# Designing a minibinder for a plant DRBM protein

The target is a DRBM domain-containing protein from Stephania yunnanensis, possibly just one domain of it.

Target sequence: MTMDETGVHKNLLQETAHRAGLNLPVYTTVRSSPDHLPVFTSTVELEDLKFNGAPAKTKKQAEKNAAMAAWAALKQRCSRWKVR

The starting binder is a helical design of 63 residues: SNEEEFSSSSSRRKLIKILIYVAEFQIKALEEEKKKNPENAEAIERIIKSLKSTLKSLRKELA

Here is the predicted structure of the unmutated complex.
């Protein structure tokens, strides 16, 4: 399993927001397990865009997962950009 | 109806600004990868050209 580098995607989103003149990314994390095994899911908001990260065992990892998902989604939008 | 169109236009401009930075970052990273991987330089350059075309379109729409 490939681990996210410490904070790299969070740093990329922060720099993106800064260079675009936008508000800093905002993370919202919820505990989504009804059982004895806590599971955290984080959503990162970059202005009007929301990105959900993969579940994780810690809030910190859930935030990193959300940032990684956001960066991947933004790269995909670049590759599919069309004026229609 | 007008509020929705205005909000959509404002959201689109924010997205364009985001994608400009993302495209610029990807181009810089691929230029470095091309130096490290000359055997794949032609394929990497094709990706760079596609991103530069995207970047040009994004900048034009923002203007």
């Amino acid at each position: 399993m490939t681990m996210d580098e410490t904070g790299v995607h969070k740093n990329l989103l922060q720099e993106t927001a800064h260079r675009a003149g936008l508000n800093l990314p905002v993370y919202t994390t919820v505990r989504s397990s009804p059982d004895h095994l806590p599971v955290f899911t984080s959503t990162v908001e970059l202005e009007d865009l929301k990105f959900n990260g993969a579940p994780a065992k810690t809030k910190k990892q859930a935030e990193k997962n959300a940032a990684m998902a956001a960066w991947a989604a933004l790269k995909q939008r670049c590759s599919r950009w069309k004026v229609r | 109806s007008n509020e929705e169109e205005f909000s959509s236009s404002s959201s689109r401009r924010k997205l364009i600004k985001i994608l400009i930075y993302v495209a610029e970052f990807q181009i810089k990273a691929l230029e470095e990868e091309k130096k490290k991987n000359p055997e794949n330089a032609e394929a990497i350059e094709r990706i760079i050209k596609s991103l530069k075309s995207t970047l040009k379109s994004l900048r034009k729409e923002l203007a």

The site spans the target's helical residues L12 to A20 and W71 to C78, along with L22, a patch around L46, and the tail around W81. Every structure and binding effect described here is a computed prediction, not a measurement. Each variant is compared with the baseline, the best design so far.

## The face of binder helix 1

In L19->Y + Q26->W, the original leucine packs against target L74, R77, C78 and W81, and the glutamine against target K75. What verdict would you give the pair? Very unfavourable; predicted binding drops sharply. Y19 loses target L74, W26 adds target S79, and binder S11 loses its hydrogen bond to target D48. The rings may be too bulky here.

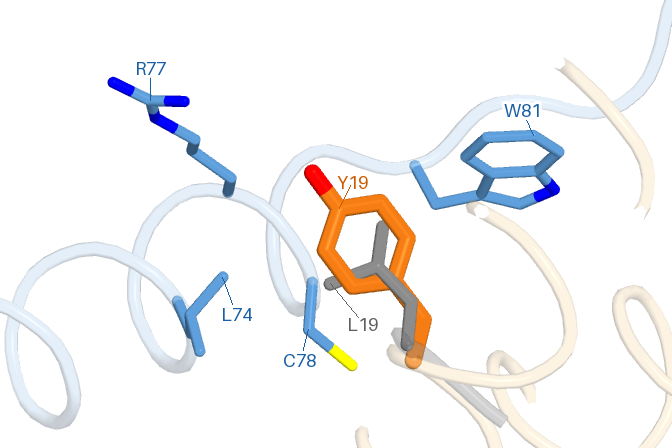
L19->Y beside target L74, R77, C78 and W81, with the old side chain gray, the new one orange and target residues blue. Throughout, dashed lines are the polar contacts of just the one model drawn; only those that persist from model to model count as bonds in the text.

Suppose N2->P + Y21->A were present. N2 has no steady target contact, while Y21 lies against target E15, T16 and R19. Would the binder become poorer? No, it is predicted to be better, and becomes the baseline. P2 stays clear of the target, and A21 keeps target T16 and R19. Binder E24 gains a salt bridge to target R19, and binder F25 reaches target E15 and T16. Removing the ring plausibly lets the helices settle together, though the proline may also contribute.

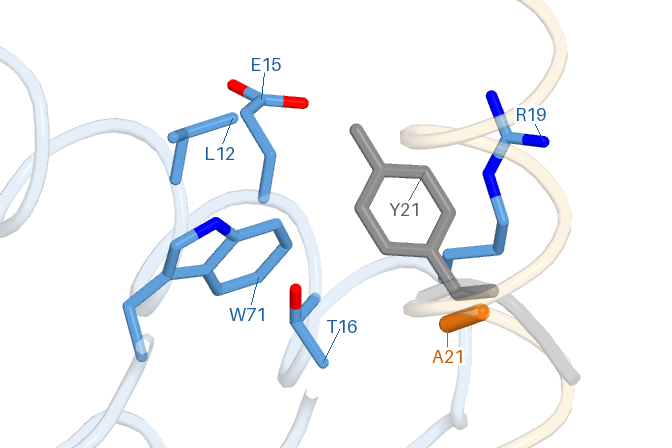
Y21->A with target L12, E15, T16, R19 and W71.

A21->F + F25->L replaces an alanine touching target T16 and R19 and a phenylalanine covering target E15, T16, R19 and W71. Is the predicted effect on affinity positive, negative or null? Negative. F21 adds target E15, but L25 touches only target W71, and binder E24 loses its salt bridge. A ring at 21 may displace its neighbours.

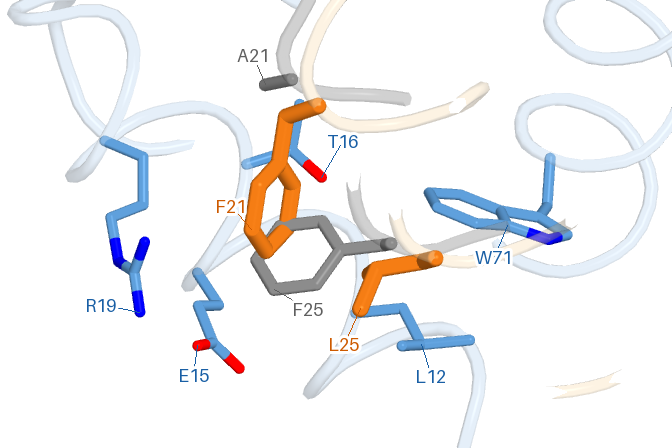
A21->F + F25->L with target L12, E15, T16, R19 and W71.

## Around target K75, R77 and W81

Binder R12 grazes target W81, and L58 rests against it. Which direction does predicted binding move with R12->I + L58->V? Steeply downward. I12 has no steady contact, V58 still meets the tryptophan, and binder L15 loses target R77. Shorter side chains may support the tail less well, but these small contact changes hardly explain the drop.

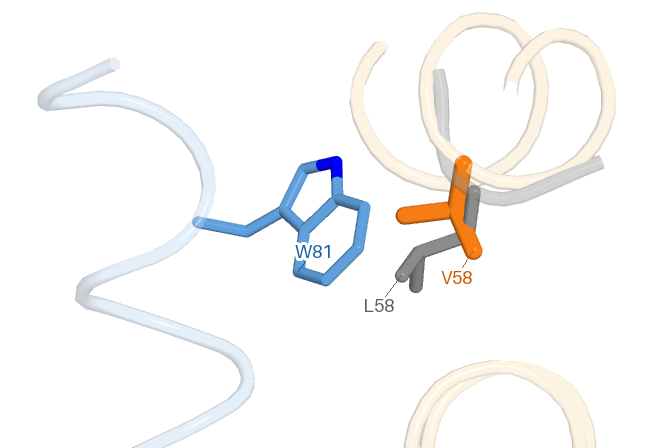
L58->V with target W81.

Binder L15 leans on target R77, and Q26 on target K75. Does L15->D + Q26->L strengthen or weaken the modelled complex? It weakens it greatly. D15 forms a salt bridge with target R77 and L26 adds target W71, while binder A21 loses target R19. The new charge pair may not repay the cost of stripping water from aspartate.

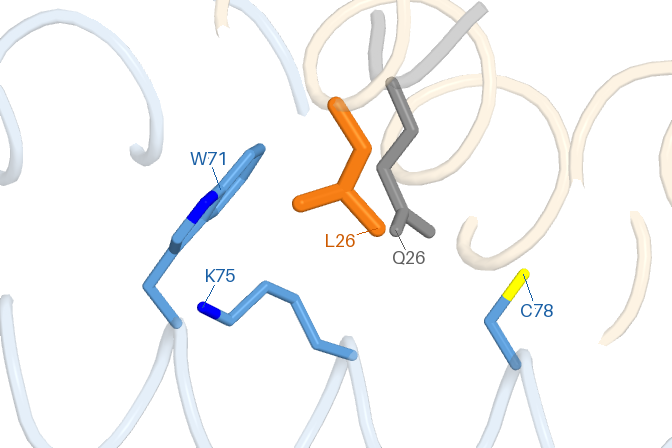
Q26->L with target W71, K75 and C78.

L15->Q + Q26->M replaces the same partners of target R77 and K75. True or false: it makes a weaker binder. True, predicted binding falls. Q15 hydrogen-bonds to target R77 and touches target L49, while M26 keeps target K75. Position 15 may prefer a nonpolar side chain, although both variants also remove Q26.

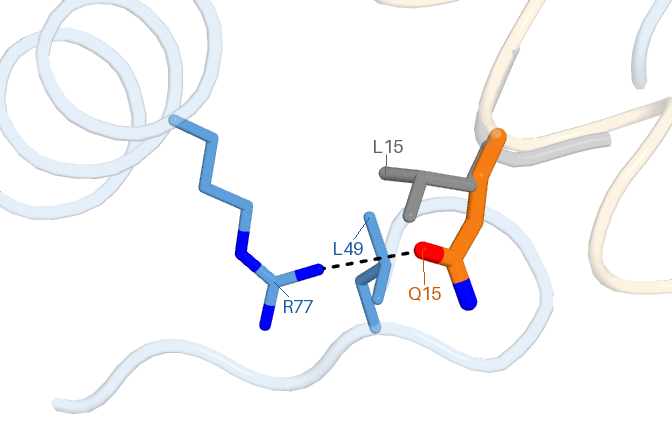
L15->Q with target L49 and R77.

Binder L19 now contacts target R77, C78 and W81, and E24 pairs with target R19. How would you judge L19->V + E24->Q? Unfavourably; computed binding goes down. V19 no longer reaches target R77, and Q24 offers target R19 a hydrogen bond in place of the salt bridge. Lost reach, lost charge or both could be responsible.

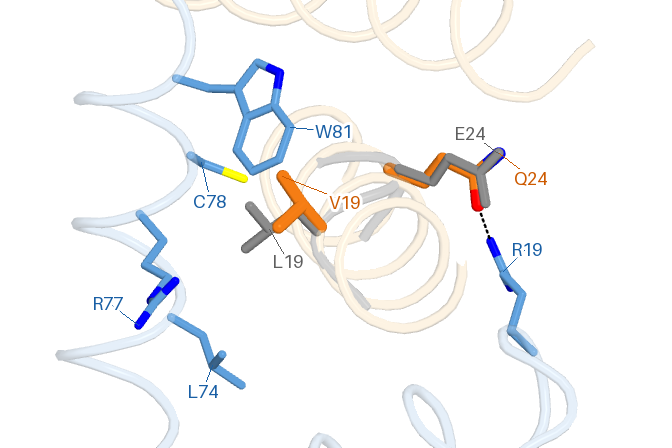
L19->V + E24->Q with target R19, L74, R77, C78 and W81.

Suppose R12->A + Q26->Y replaced the arginine brushing target W81 and the glutamine against target K75. Would the binder become poorer? Yes, according to the prediction. A12 makes no lasting contact, and Y26 still meets only target K75. The ring finds no new partner, but the contacts leave the cause unclear.

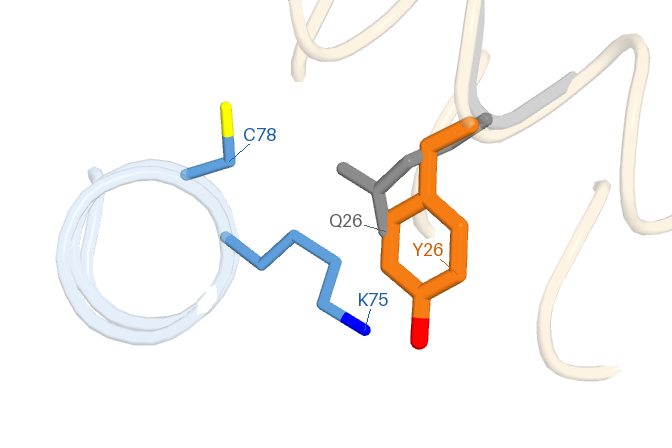
Q26->Y with target K75 and C78.

## The middle of the site and its flanks

Binder I18 nestles among target L22, L46 and L74, and A21 faces target T16 and R19. Is the effect of I18->M + A21->E on predicted affinity positive, negative or null? Strongly negative. The binder no longer adopts a reliable position, so new contacts cannot be read. Methionine may fit the hydrophobic patch poorly, or glutamate may crowd the target helix.

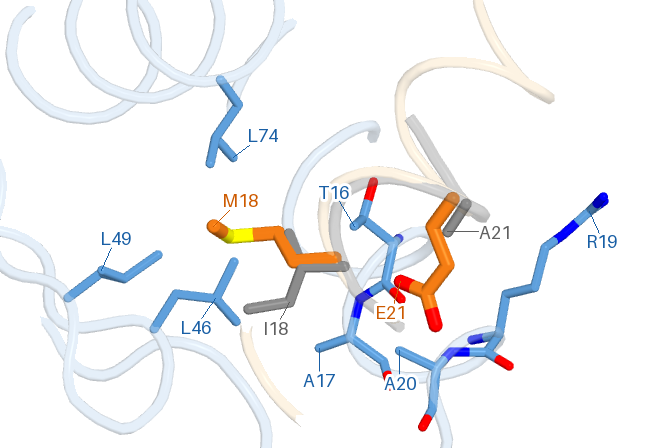
I18->M + A21->E laid onto the earlier design's pose, with target T16, A17, R19, A20, L46, L49 and L74.

L15->D + F25->K replaces the leucine on target R77 and the ring spanning target E15, T16, R19 and W71. Which way does predicted binding move? Far downward, with no trustworthy docking arrangement. Putting charges at two nonpolar contacts probably costs too much packing.

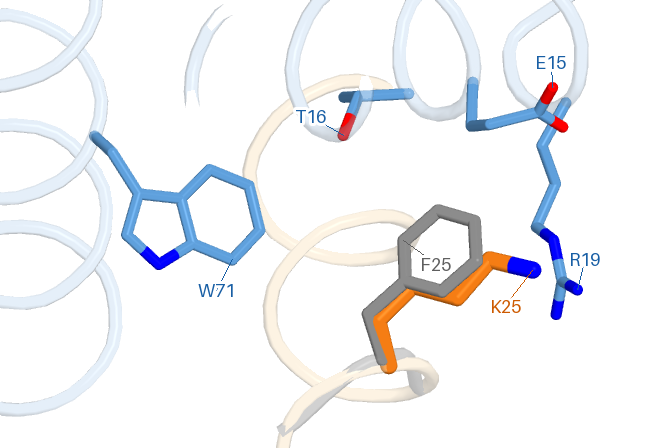
F25->K laid onto the earlier design's pose, with target E15, T16, R19 and W71.

F25->D + T54->Y replaces that same ring and a threonine that skims target C78 and W81. Does it strengthen or weaken the complex? The prediction is much weaker, and the binder's placement is uncertain. Aspartate seems ill-suited beside the target's W71 ring and acidic E15, though the tyrosine may share the blame.

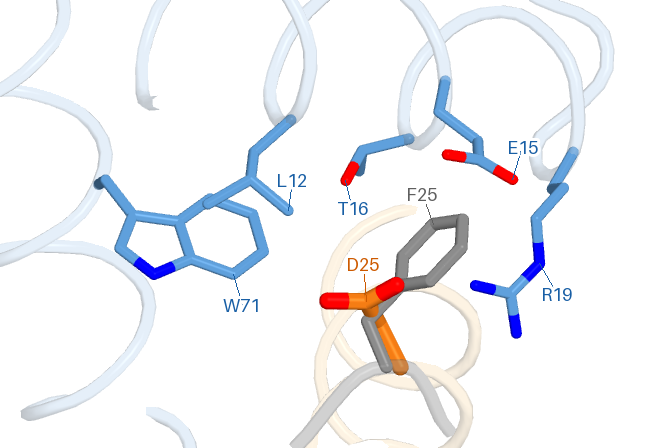
F25->D with target L12, E15, T16, R19 and W71.

Binder A21 sits against target T16 and R19, and L58 against target W81. True or false: A21->Y + L58->N weakens binding. True, and the predicted loss is large. Y21 regains target E15 while binder F25 loses target E15 and T16, again suggesting crowding. N58 only grazes target W81, and binder I16 loses it, so the tryptophan's nonpolar cover probably suffers too.

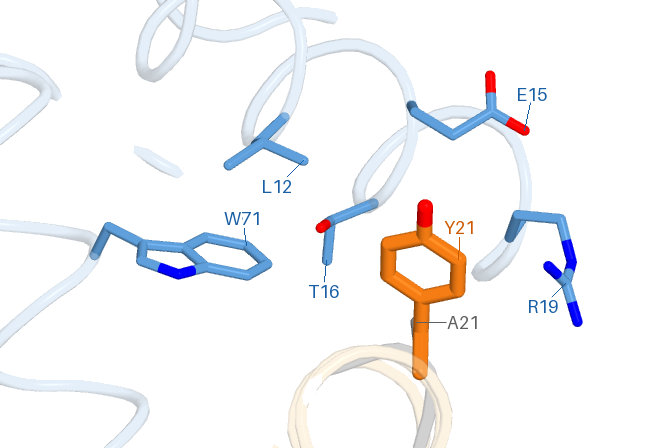
A21->Y with target L12, E15, T16, R19 and W71.

I18->L + T54->V alters the isoleucine among target L22, L46 and L74 and the threonine near target C78 and W81. What is your verdict? Neutral; predicted binding is about flat, and the baseline stays. L18 loses target L46, and binder F25 loses target W71. However, V54 packs against target W81, and binder S57 hydrogen-bonds to the backbone of target K82. Gains and losses may cancel.

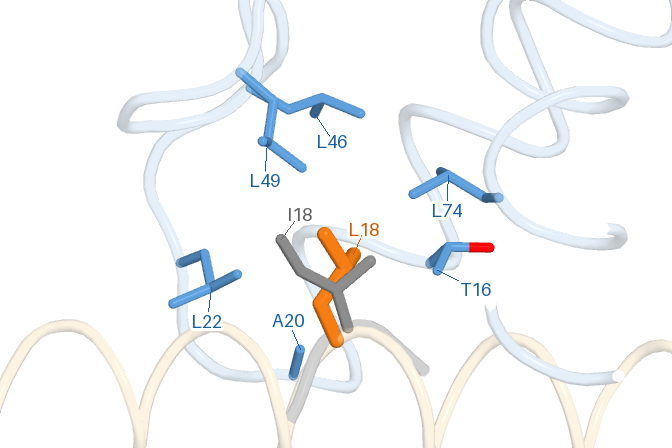
I18->L with target T16, A20, L22, L46, L49 and L74.

Suppose F25->L + S53->R were present. F25 covers target E15, T16, R19 and W71, while S53 has no steady partner. Would the binder become poorer? No, it is predicted to improve, and becomes the new baseline. L25 keeps those partners and adds target L12. R53 brushes target V83, and binder K28 comes near the like-charged target R19. Leucine reached far less alongside F21, so its fit probably depends on a small residue at 21. The arginine may also help.

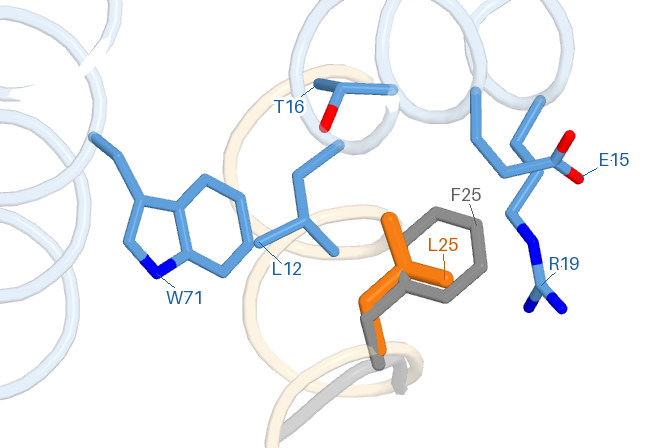
F25->L with target L12, E15, T16, R19 and W71.

## Binder helix 2 and the target's tail

Binder K17 touches target A20, and T54 now packs against target W81. Is the predicted effect of K17->L + T54->Y positive, negative or null? Strongly negative. L17 keeps target A20. Y54 contacts target C78 and W81 and hydrogen-bonds to the C78 backbone. However, binder S57 loses both its hydrogen bond to target W81 and its contact with target V83, suggesting that the ring shifts the tail.

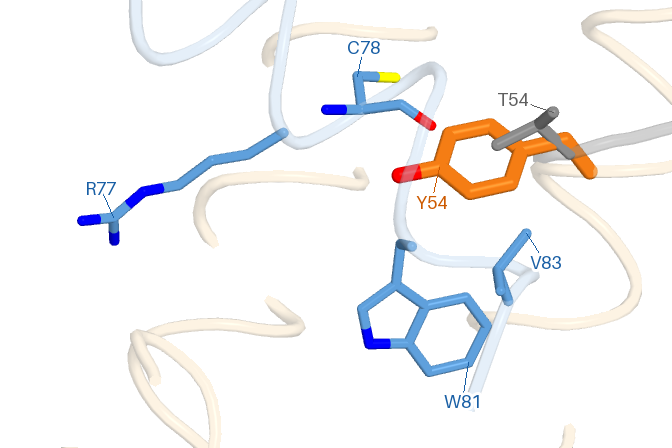
T54->Y with target R77, C78, W81 and V83.

E24->V + T54->Y replaces the salt-bridge partner of target R19 and the threonine on target W81. Where does predicted binding go? Sharply downward. V24 scarcely reaches target R19. Y54 makes the same backbone hydrogen bond and also touches target K82, but binder S57 again loses its contacts, and binder E61 leaves target W81. The repetition points toward tyrosine, though it is never tried alone.

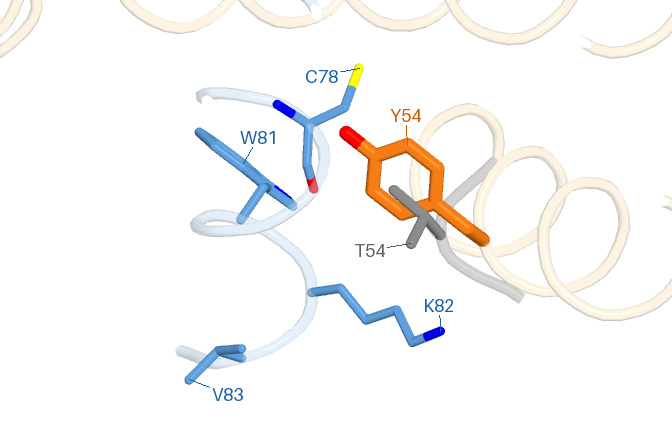
T54->Y with target C78, W81, K82 and V83.

## The whole interface

The best design carries N2->P + Y21->A + F25->L + S53->R, and is predicted to bind better than the start, with a confidently modelled interface.

Final sequence: SPEEEFSSSSSRRKLIKILIAVAELQIKALEEEKKKNPENAEAIERIIKSLKRTLKSLRKELA

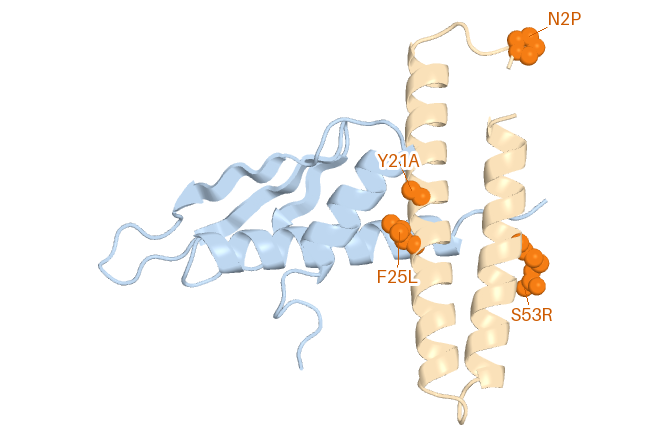
The final complex, with the target pale blue, the binder pale orange and side chains that differ from the start as orange spheres.

The predictions favor a nonpolar stripe on binder helix 1: isoleucine or perhaps leucine at 18 against target L22 and L74, leucine at 19 against target R77, C78 and W81, valine at 22 against target W71, L74 and K75, and leucine at 25 reaching target L12 and W71, with a small alanine at 21 leaving room. Binder K14 and E24 supply salt bridges to target E47 and R19. On helix 2, a compact residue at 54, serine at 57 and leucine at 58 surround target W81.

Because replacements come in pairs, individual preferences remain inferences. The predictions favor keeping binder R12, L15 and Q26, and avoiding rings at 19, 21 and 54, charges at 25, polar residues at 15, and shorter side chains at 58.